# Fitting a nanobody to an archaeal ATP synthase subunit

An arginine stands out at this site, in a loop between a leucine-bearing helix and a short strand. The target is subunit F of the V-type ATP synthase from a Candidatus Woesearchaeota archaeon. All structures and binding effects here are inferred by computation, not observed.

Target: MELAVIGREDFCLGFSLAGVRNVFETESPADSLGKVFENAGVGVVVFDESLAEKLDEFEKAKIEASVMPVFVMLSLKEERDDLKRMIKKTLGIEL

Starting nanobody: QVQLQESGGGLVQAGGSLRLSCAASGSDVSDATMTWYRQAPGKQREWVATMNTQGFIFYASSVEGRFTLSRDNAKNTVYLQMNSLKPEDTAVYYCNLKDESDDYWGQGTQVTVSS

Here is the predicted structure of the unmutated complex.
Amino acid sequence: MELAVIGREDFCLGFSLAGVRNVFETESPADSLGKVFENAGVGVVVFDESLAEKLDEFEKAKIEASVMPVFVMLSLKEERDDLKRMIKKTLGIEL
Amino acid sequence: QVQLQESGGGLVQAGGSLRLSCAASGSDVSDATMTWYRQAPGKQREWVATMNTQGFIFYASSVEGRFTLSRDNAKNTVYLQMNSLKPEDTAVYYCNLKDESDDYWGQGTQVTVSS
Repeated sequence: MELAVIGREDFCLGFSLAGVRNVFETESPADSLGKVFENAGVGVVVFDESLAEKLDEFEKAKIEASVMPVFVMLSLKEERDDLKRMIKKTLGIEL
Repeated sequence: QVQLQESGGGLVQAGGSLRLSCAASGSDVSDATMTWYRQAPGKQREWVATMNTQGFIFYASSVEGRFTLSRDNAKNTVYLQMNSLKPEDTAVYYCNLKDESDDYWGQGTQVTVSS
């Protein structure tokens, strides 16, 4: 069972550098969704939440109903908020 | 067993072009994440460009539009085409192959851009 990633460039870069093999950089996720659904080896898809607005009703329903692969929606903003919180805590500076 | 050989570095005038090659043996470049890094004297190593296993390519903002990463599977080689070179591009350029958790490095090739 493998991990796949679908996202914009800045979301995808770190996963690629970390050695994740199924990383699909896109501004338009429809083709990448097709590829991950066609790949029986993919069990988890990390999906860039910023692309959710690009999905139609069929695609959203398919993602929500999917158990193989299961979709995990992540935001790059939450990762940056964690960094801002650590800086504030360490340096005592409001950002 | 995995070995990387960089080549194509040299001295070039600002505005010029070079093509770097990274020939791999012991692993297929098409099944790995291929990355170029560079390091200037006294500075930290800087990420330049990456091609992931799906063929998507990412560039550092300092080189985007000037550098092009490509792959020739028949020769098991990746290339970095460097156009519009600037003195700031002067560095030793290193090729990296990553297959899952293992990293492999080449010896580096020197690029010197004169003003």

Numbering is sequential along each chain. Initially, the nanobody's CDR2 follows the target's Arg21 loop and strand, while framework Trp47 meets target Leu13. Each trial makes substitutions in the incumbent, the best nanobody so far.

## Trial 1

I57L in CDR2 and D99V in CDR3 replace residues without steady target contacts. The variant ranks lower. Leu57 only grazes target Glu9 and Val99 finds no partner, so the contacts leave the decline unexplained.

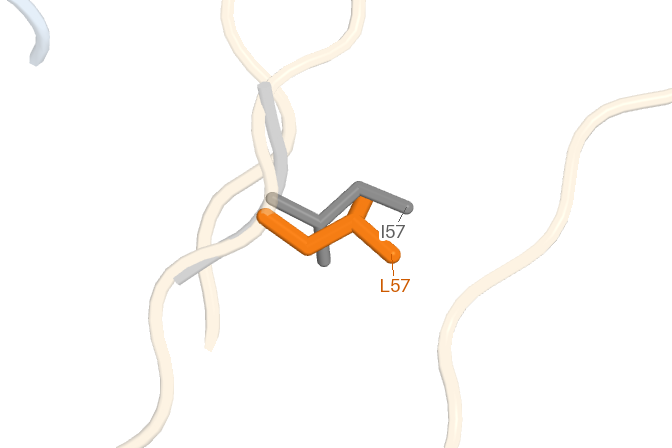
I57L, with no target residue near enough to draw; close-ups show old side chains gray, new ones orange and target residues blue. Here and below, any dashes link polar atoms that lie close in one sampled model; the text follows the consensus of the predictions, so the two can differ.

## Trial 2

T53I changes a CDR2 threonine that lies against target Arg21 and hydrogen-bonds to its backbone. In CDR3, E100P replaces a glutamate brushing target Gly19, and D102S an aspartate without steady contact.

Predicted affinity is higher, and this variant becomes the incumbent. Ile53 still rests on Arg21, without the hydrogen bond, Pro100 settles against Gly19, and Trp47 gains target Leu17. Binder Lys98 leaves Gly19, while Asp31 loses its backbone hydrogen bond to Arg21, although Asp31 and Asp99 can now form salt bridges with it. Better nonpolar packing may outweigh the losses, but no substitution is tested alone.

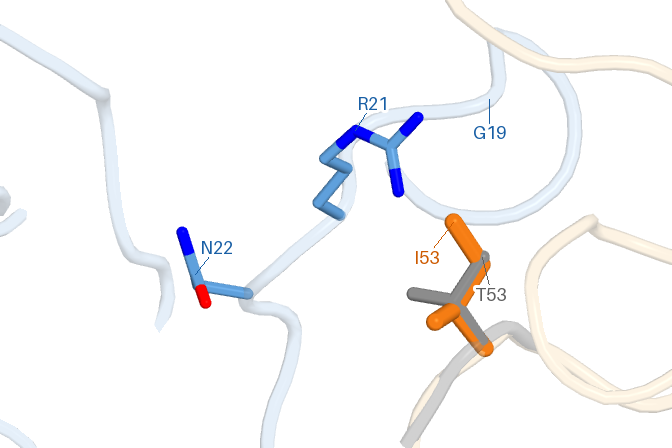
T53I beside target Gly19, Arg21 and Asn22.

## Trial 3

Y59F removes the hydroxyl from a CDR2 tyrosine skimming target Glu9, and D99V removes an Arg21 salt bridge. The modelled interaction gets weaker. Phe59 still skims Glu9, Val99 has no steady partner, and Lys98 regains Gly19. Binder Asn52 loses its hydrogen bond to the target's Val23 backbone, which may contribute.

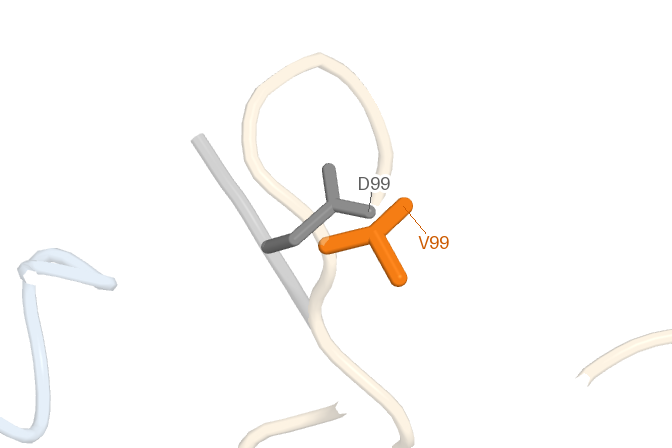
D99V, with the old binder laid onto the new pose and no target residue near enough to draw.

## Trial 4

T33I replaces a CDR1 threonine hydrogen-bonded to the backbone of target Ser16, while D99N neutralizes an Arg21 partner. Predicted affinity is much lower. Ile33 contacts Gly19 instead, Asn99 scarcely reaches Arg21, and Lys98 leaves target Ala18. New Arg21 contacts from Asp31's backbone and Pro100 apparently cannot compensate.

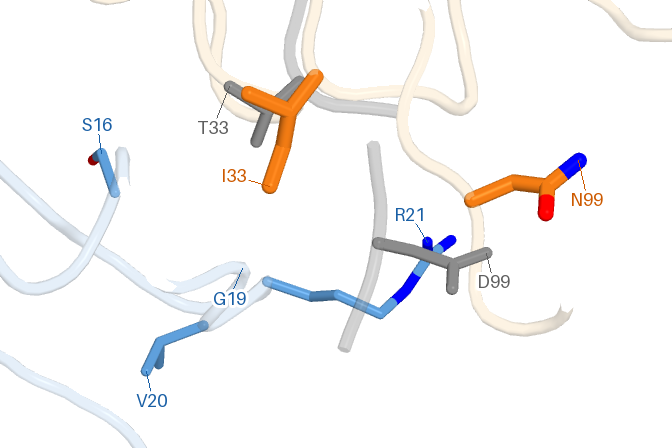
T33I and D99N near target Ser16, Gly19, Val20 and Arg21.

## Trial 5

T50I, F56L and F58L all alter CDR2. Thr50 touches target Leu17, Phe56 covers target Phe24 and Glu25, and Phe58 spans target Glu9, Cys12, Leu13, Ser16 and Glu25.

The combination ranks far lower. The nanobody moves to another patch, around the target's own Glu57, Phe58, Ala61 and Lys62. Leucines may lack the broad, flat faces that hold the original pose.

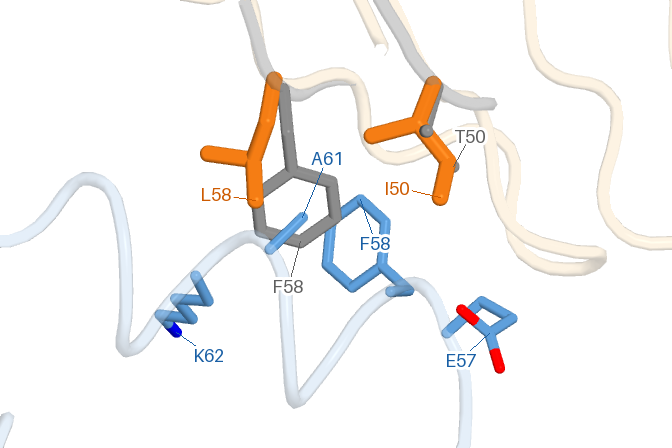
F58L and T50I by target Glu57, Phe58, Ala61 and Lys62, with the old binder laid onto the new pose.

## Trial 6

D28T in CDR1 and S101D in CDR3 change residues without steady contacts, and D99V takes away an Arg21 salt bridge. Together they are expected to reduce affinity sharply. No new residue engages the target, and Asp31 also loses its salt bridge. Altered loop shape could be involved, but the cause is unclear.

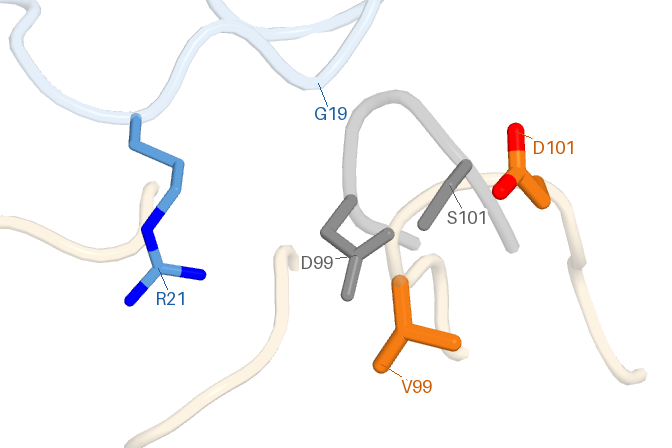
D99V and S101D near target Gly19 and Arg21.

## Trial 7

T35Y enlarges a CDR1 residue at the edge of target Leu17. Q54E charges a CDR2 glutamine that hydrogen-bonds to the Arg21 backbone and lies against target Asn22 and Phe24.

The pair is predicted to be very harmful, and no reliable pose emerges. Tyrosine may crowd the helix, and glutamate cannot donate a hydrogen bond as glutamine can.

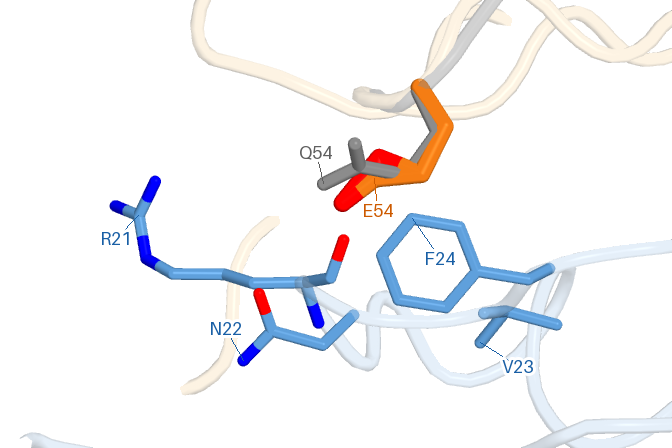
Q54E, laid onto the earlier pose, beside target residues Arg21 through Phe24.

## Trial 8

D31N neutralizes an Arg21 partner, while F56H and F58H replace the rings covering the target's strand and helix. Predicted affinity falls steeply, and the placement becomes uncertain. Histidine is aromatic but smaller and more polar, perhaps a poor match for target Leu13 and Phe24.

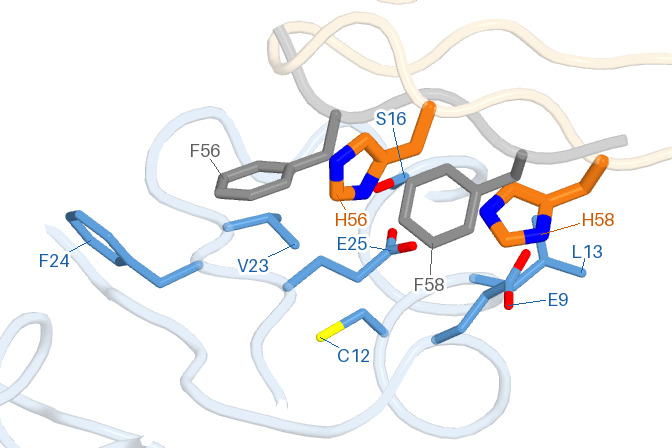
F58H and F56H by target Glu9, Cys12, Leu13, Ser16 and Val23 through Glu25.

## Trial 9

Y59S shrinks the tyrosine near target Glu9, and P100V replaces the proline on Gly19. The modelled interaction gets much weaker. Ser59 loses contact and Val100 merely brushes Arg21. Binder Glu64 no longer sits near the like-charged Glu9, yet any relief is insufficient. Proline's rigidity or tyrosine's structural support may be missed.

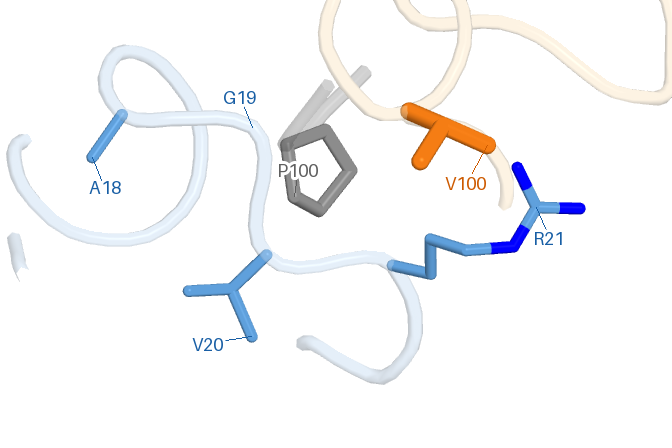
P100V near target residues Ala18 through Arg21.

## Trial 10

F58I replaces the ring across the target helix, D99G removes an Arg21 salt bridge, and P100A changes the Gly19 contact. This variant ranks far lower and has no dependable pose. Reduced helix coverage and a looser CDR3 are both plausible causes.

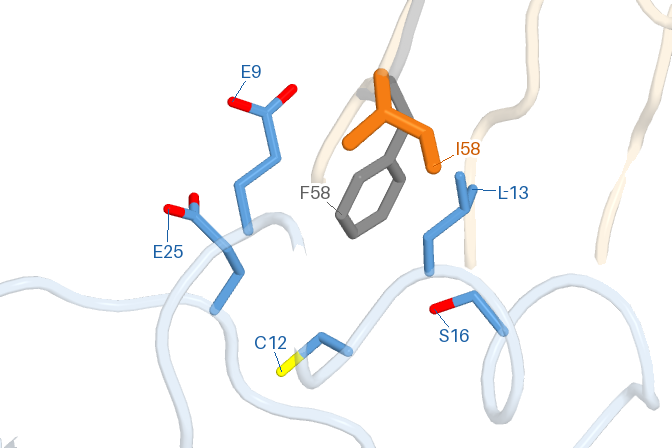
F58I, laid onto the earlier pose, by target Glu9, Cys12, Leu13, Ser16 and Glu25.

## Trial 11

D31G and D99T remove both acids paired with Arg21, and K98H replaces the CDR3 lysine resting on target Ala18. A large drop in affinity is predicted, with no clear binding position. The loops may lose both charge pairing and the reach of lysine's long chain.

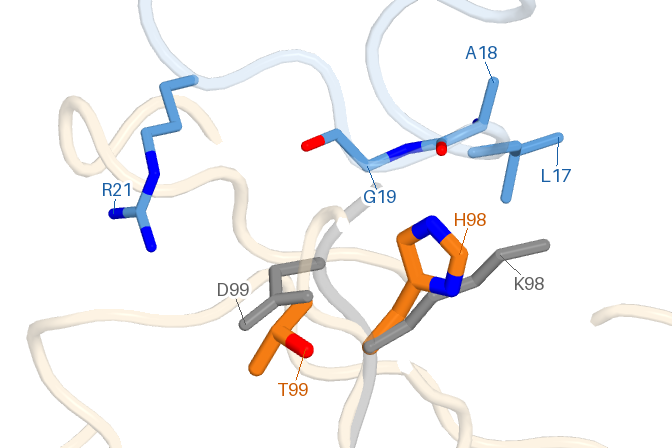
K98H and D99T, laid onto the earlier pose, near target Leu17, Ala18, Gly19 and Arg21.

## Trial 12

N52H replaces the CDR2 asparagine that hydrogen-bonds to target Ser16 and the Val23 backbone. I53L reshapes a contact with Arg21, and D99E lengthens an acid paired with it.

The set is expected to reduce affinity greatly, and the pose is unresolved. The last two substitutions are conservative, so suspicion falls on histidine, which may not fit asparagine's bonding geometry.

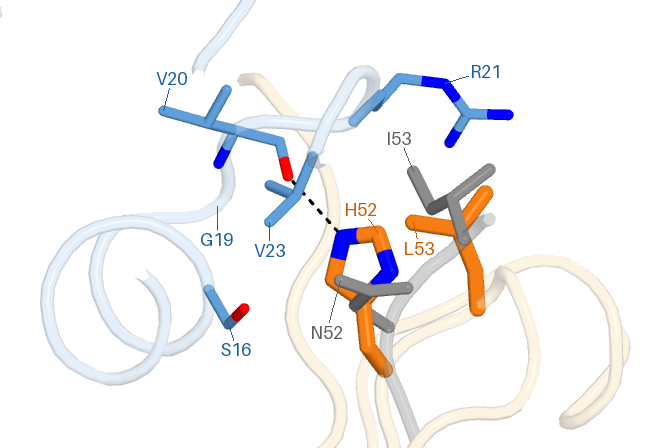
N52H and I53L beside target Ser16, Gly19, Val20, Arg21 and Val23.

## Trial 13

N52S shortens the link between target Ser16 and Val23, while F56L replaces the ring on Phe24 and Glu25. Predicted affinity is far lower, without a trustworthy pose. Serine may be too short to join helix and strand, and leucine offers less surface.

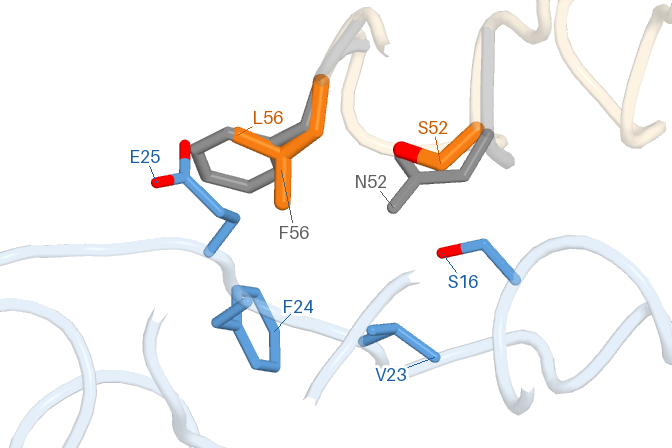
F56L and N52S, laid onto the earlier pose, by target Ser16 and Val23 through Glu25.

## Trial 14

D31L removes an Arg21 salt bridge, N52T alters the link to Ser16 and Val23, and Q54P replaces the glutamine bonded to the Arg21 backbone. The trio is predicted to be strongly harmful, leaving the placement in doubt. Threonine lacks asparagine's amide, and proline may distort CDR2.

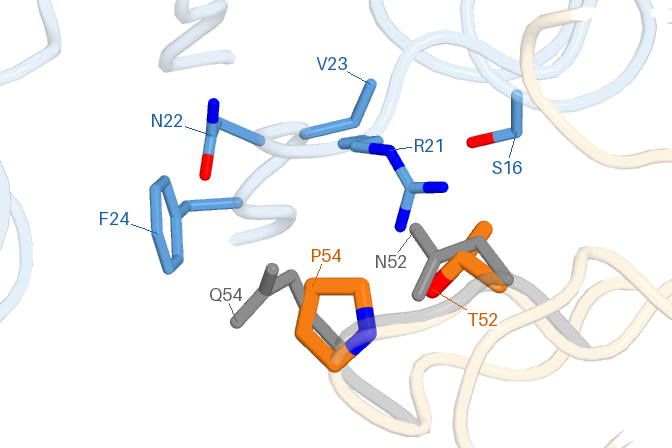
Q54P and N52T, laid onto the earlier pose, near target Ser16 and Arg21 through Phe24.

## Trial 15

F56W enlarges the ring on target Phe24 and Glu25, and D99Q neutralizes an Arg21 partner. The modelled interaction weakens greatly, and no convincing pose remains. With leucine and histidine also appearing in lower-ranked variants, position 56 may suit phenylalanine's particular shape.

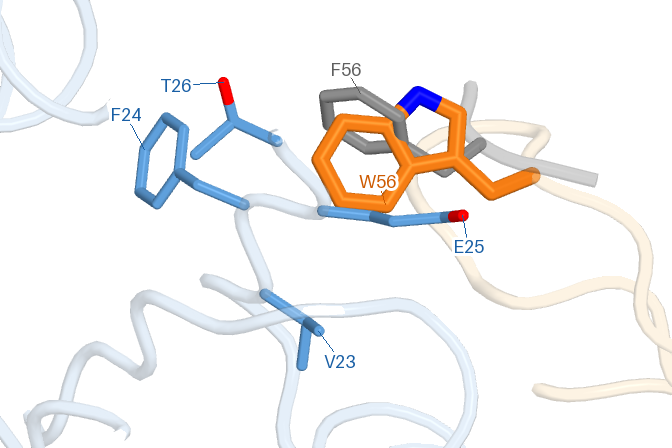
F56W beside target residues Val23 through Thr26.

## Trial 16

D31Y replaces an acid paired with Arg21, and F58N puts a small amide in place of the ring across the helix. The result ranks much lower, with an unsettled pose. Asparagine probably covers target Cys12 and Leu13 poorly, though the bulky Tyr31 could share responsibility.

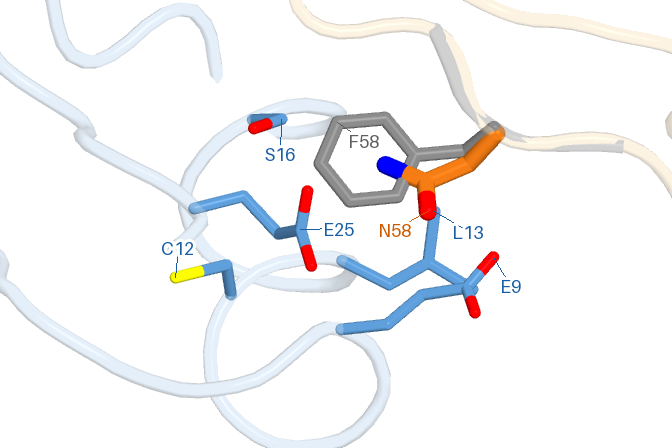
F58N, laid onto the earlier pose, by target Glu9, Cys12, Leu13, Ser16 and Glu25.

## Trial 17

A32Y enlarges a CDR1 alanine without steady target contact, and D99V removes an Arg21 salt bridge. The pair is expected to enhance affinity and becomes the incumbent.

Tyr32 makes no steady target contact, Val99 lightly touches Ala18 and Gly19, and Asp31's salt bridge disappears too. The contacts do not explain the gain. Because D99V also occurs in lower-ranked variants, its effect may depend on its neighbors, with Tyr32 perhaps supporting the loops.

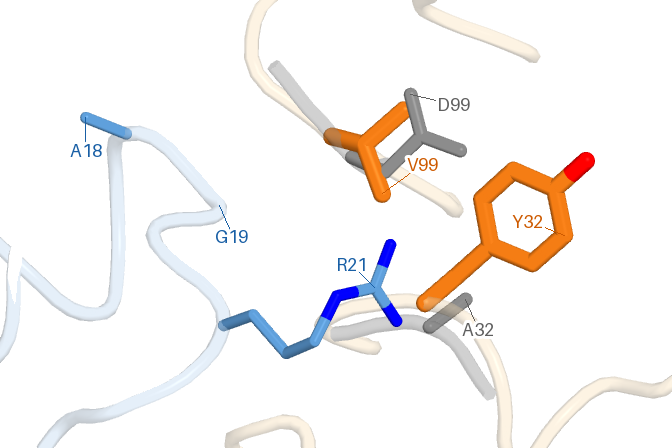
D99V and A32Y near target Ala18, Gly19 and Arg21.

## The resulting design

The best design carries A32Y, T53I, D99V, E100P and D102S. It ranks far higher than the start, with a confidently predicted interface.

Final nanobody: QVQLQESGGGLVQAGGSLRLSCAASGSDVSDYTMTWYRQAPGKQREWVATMNIQGFIFYASSVEGRFTLSRDNAKNTVYLQMNSLKPEDTAVYYCNLKVPSSDYWGQGTQVTVSS

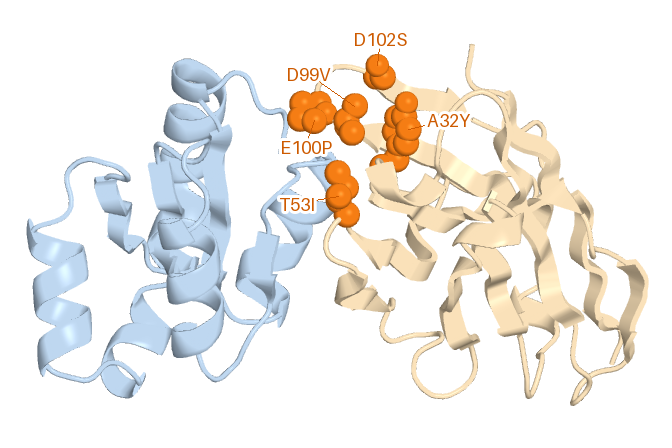
The final complex, with the target pale blue, the binder pale orange and changed side chains as orange spheres.

## What this target wants

The predictions favor phenylalanines at binder positions 56 and 58, covering the target's strand and helix, with Trp47 and Thr50 on target Leu13 and Leu17. Hydrogen bonds come from a small hydroxyl at binder position 33 and amides at 52 and 54, reaching target Ser16 and the Arg21 and Val23 backbones. Around the target loop, packing from binder Ile53, Lys98 and Pro100 is favored, while salt bridges to Arg21 appear dispensable.

The predictions argue against resizing the two phenylalanines, making them polar, or disturbing those hydrogen bonds. Because every trial combines substitutions, each individual preference remains an inference.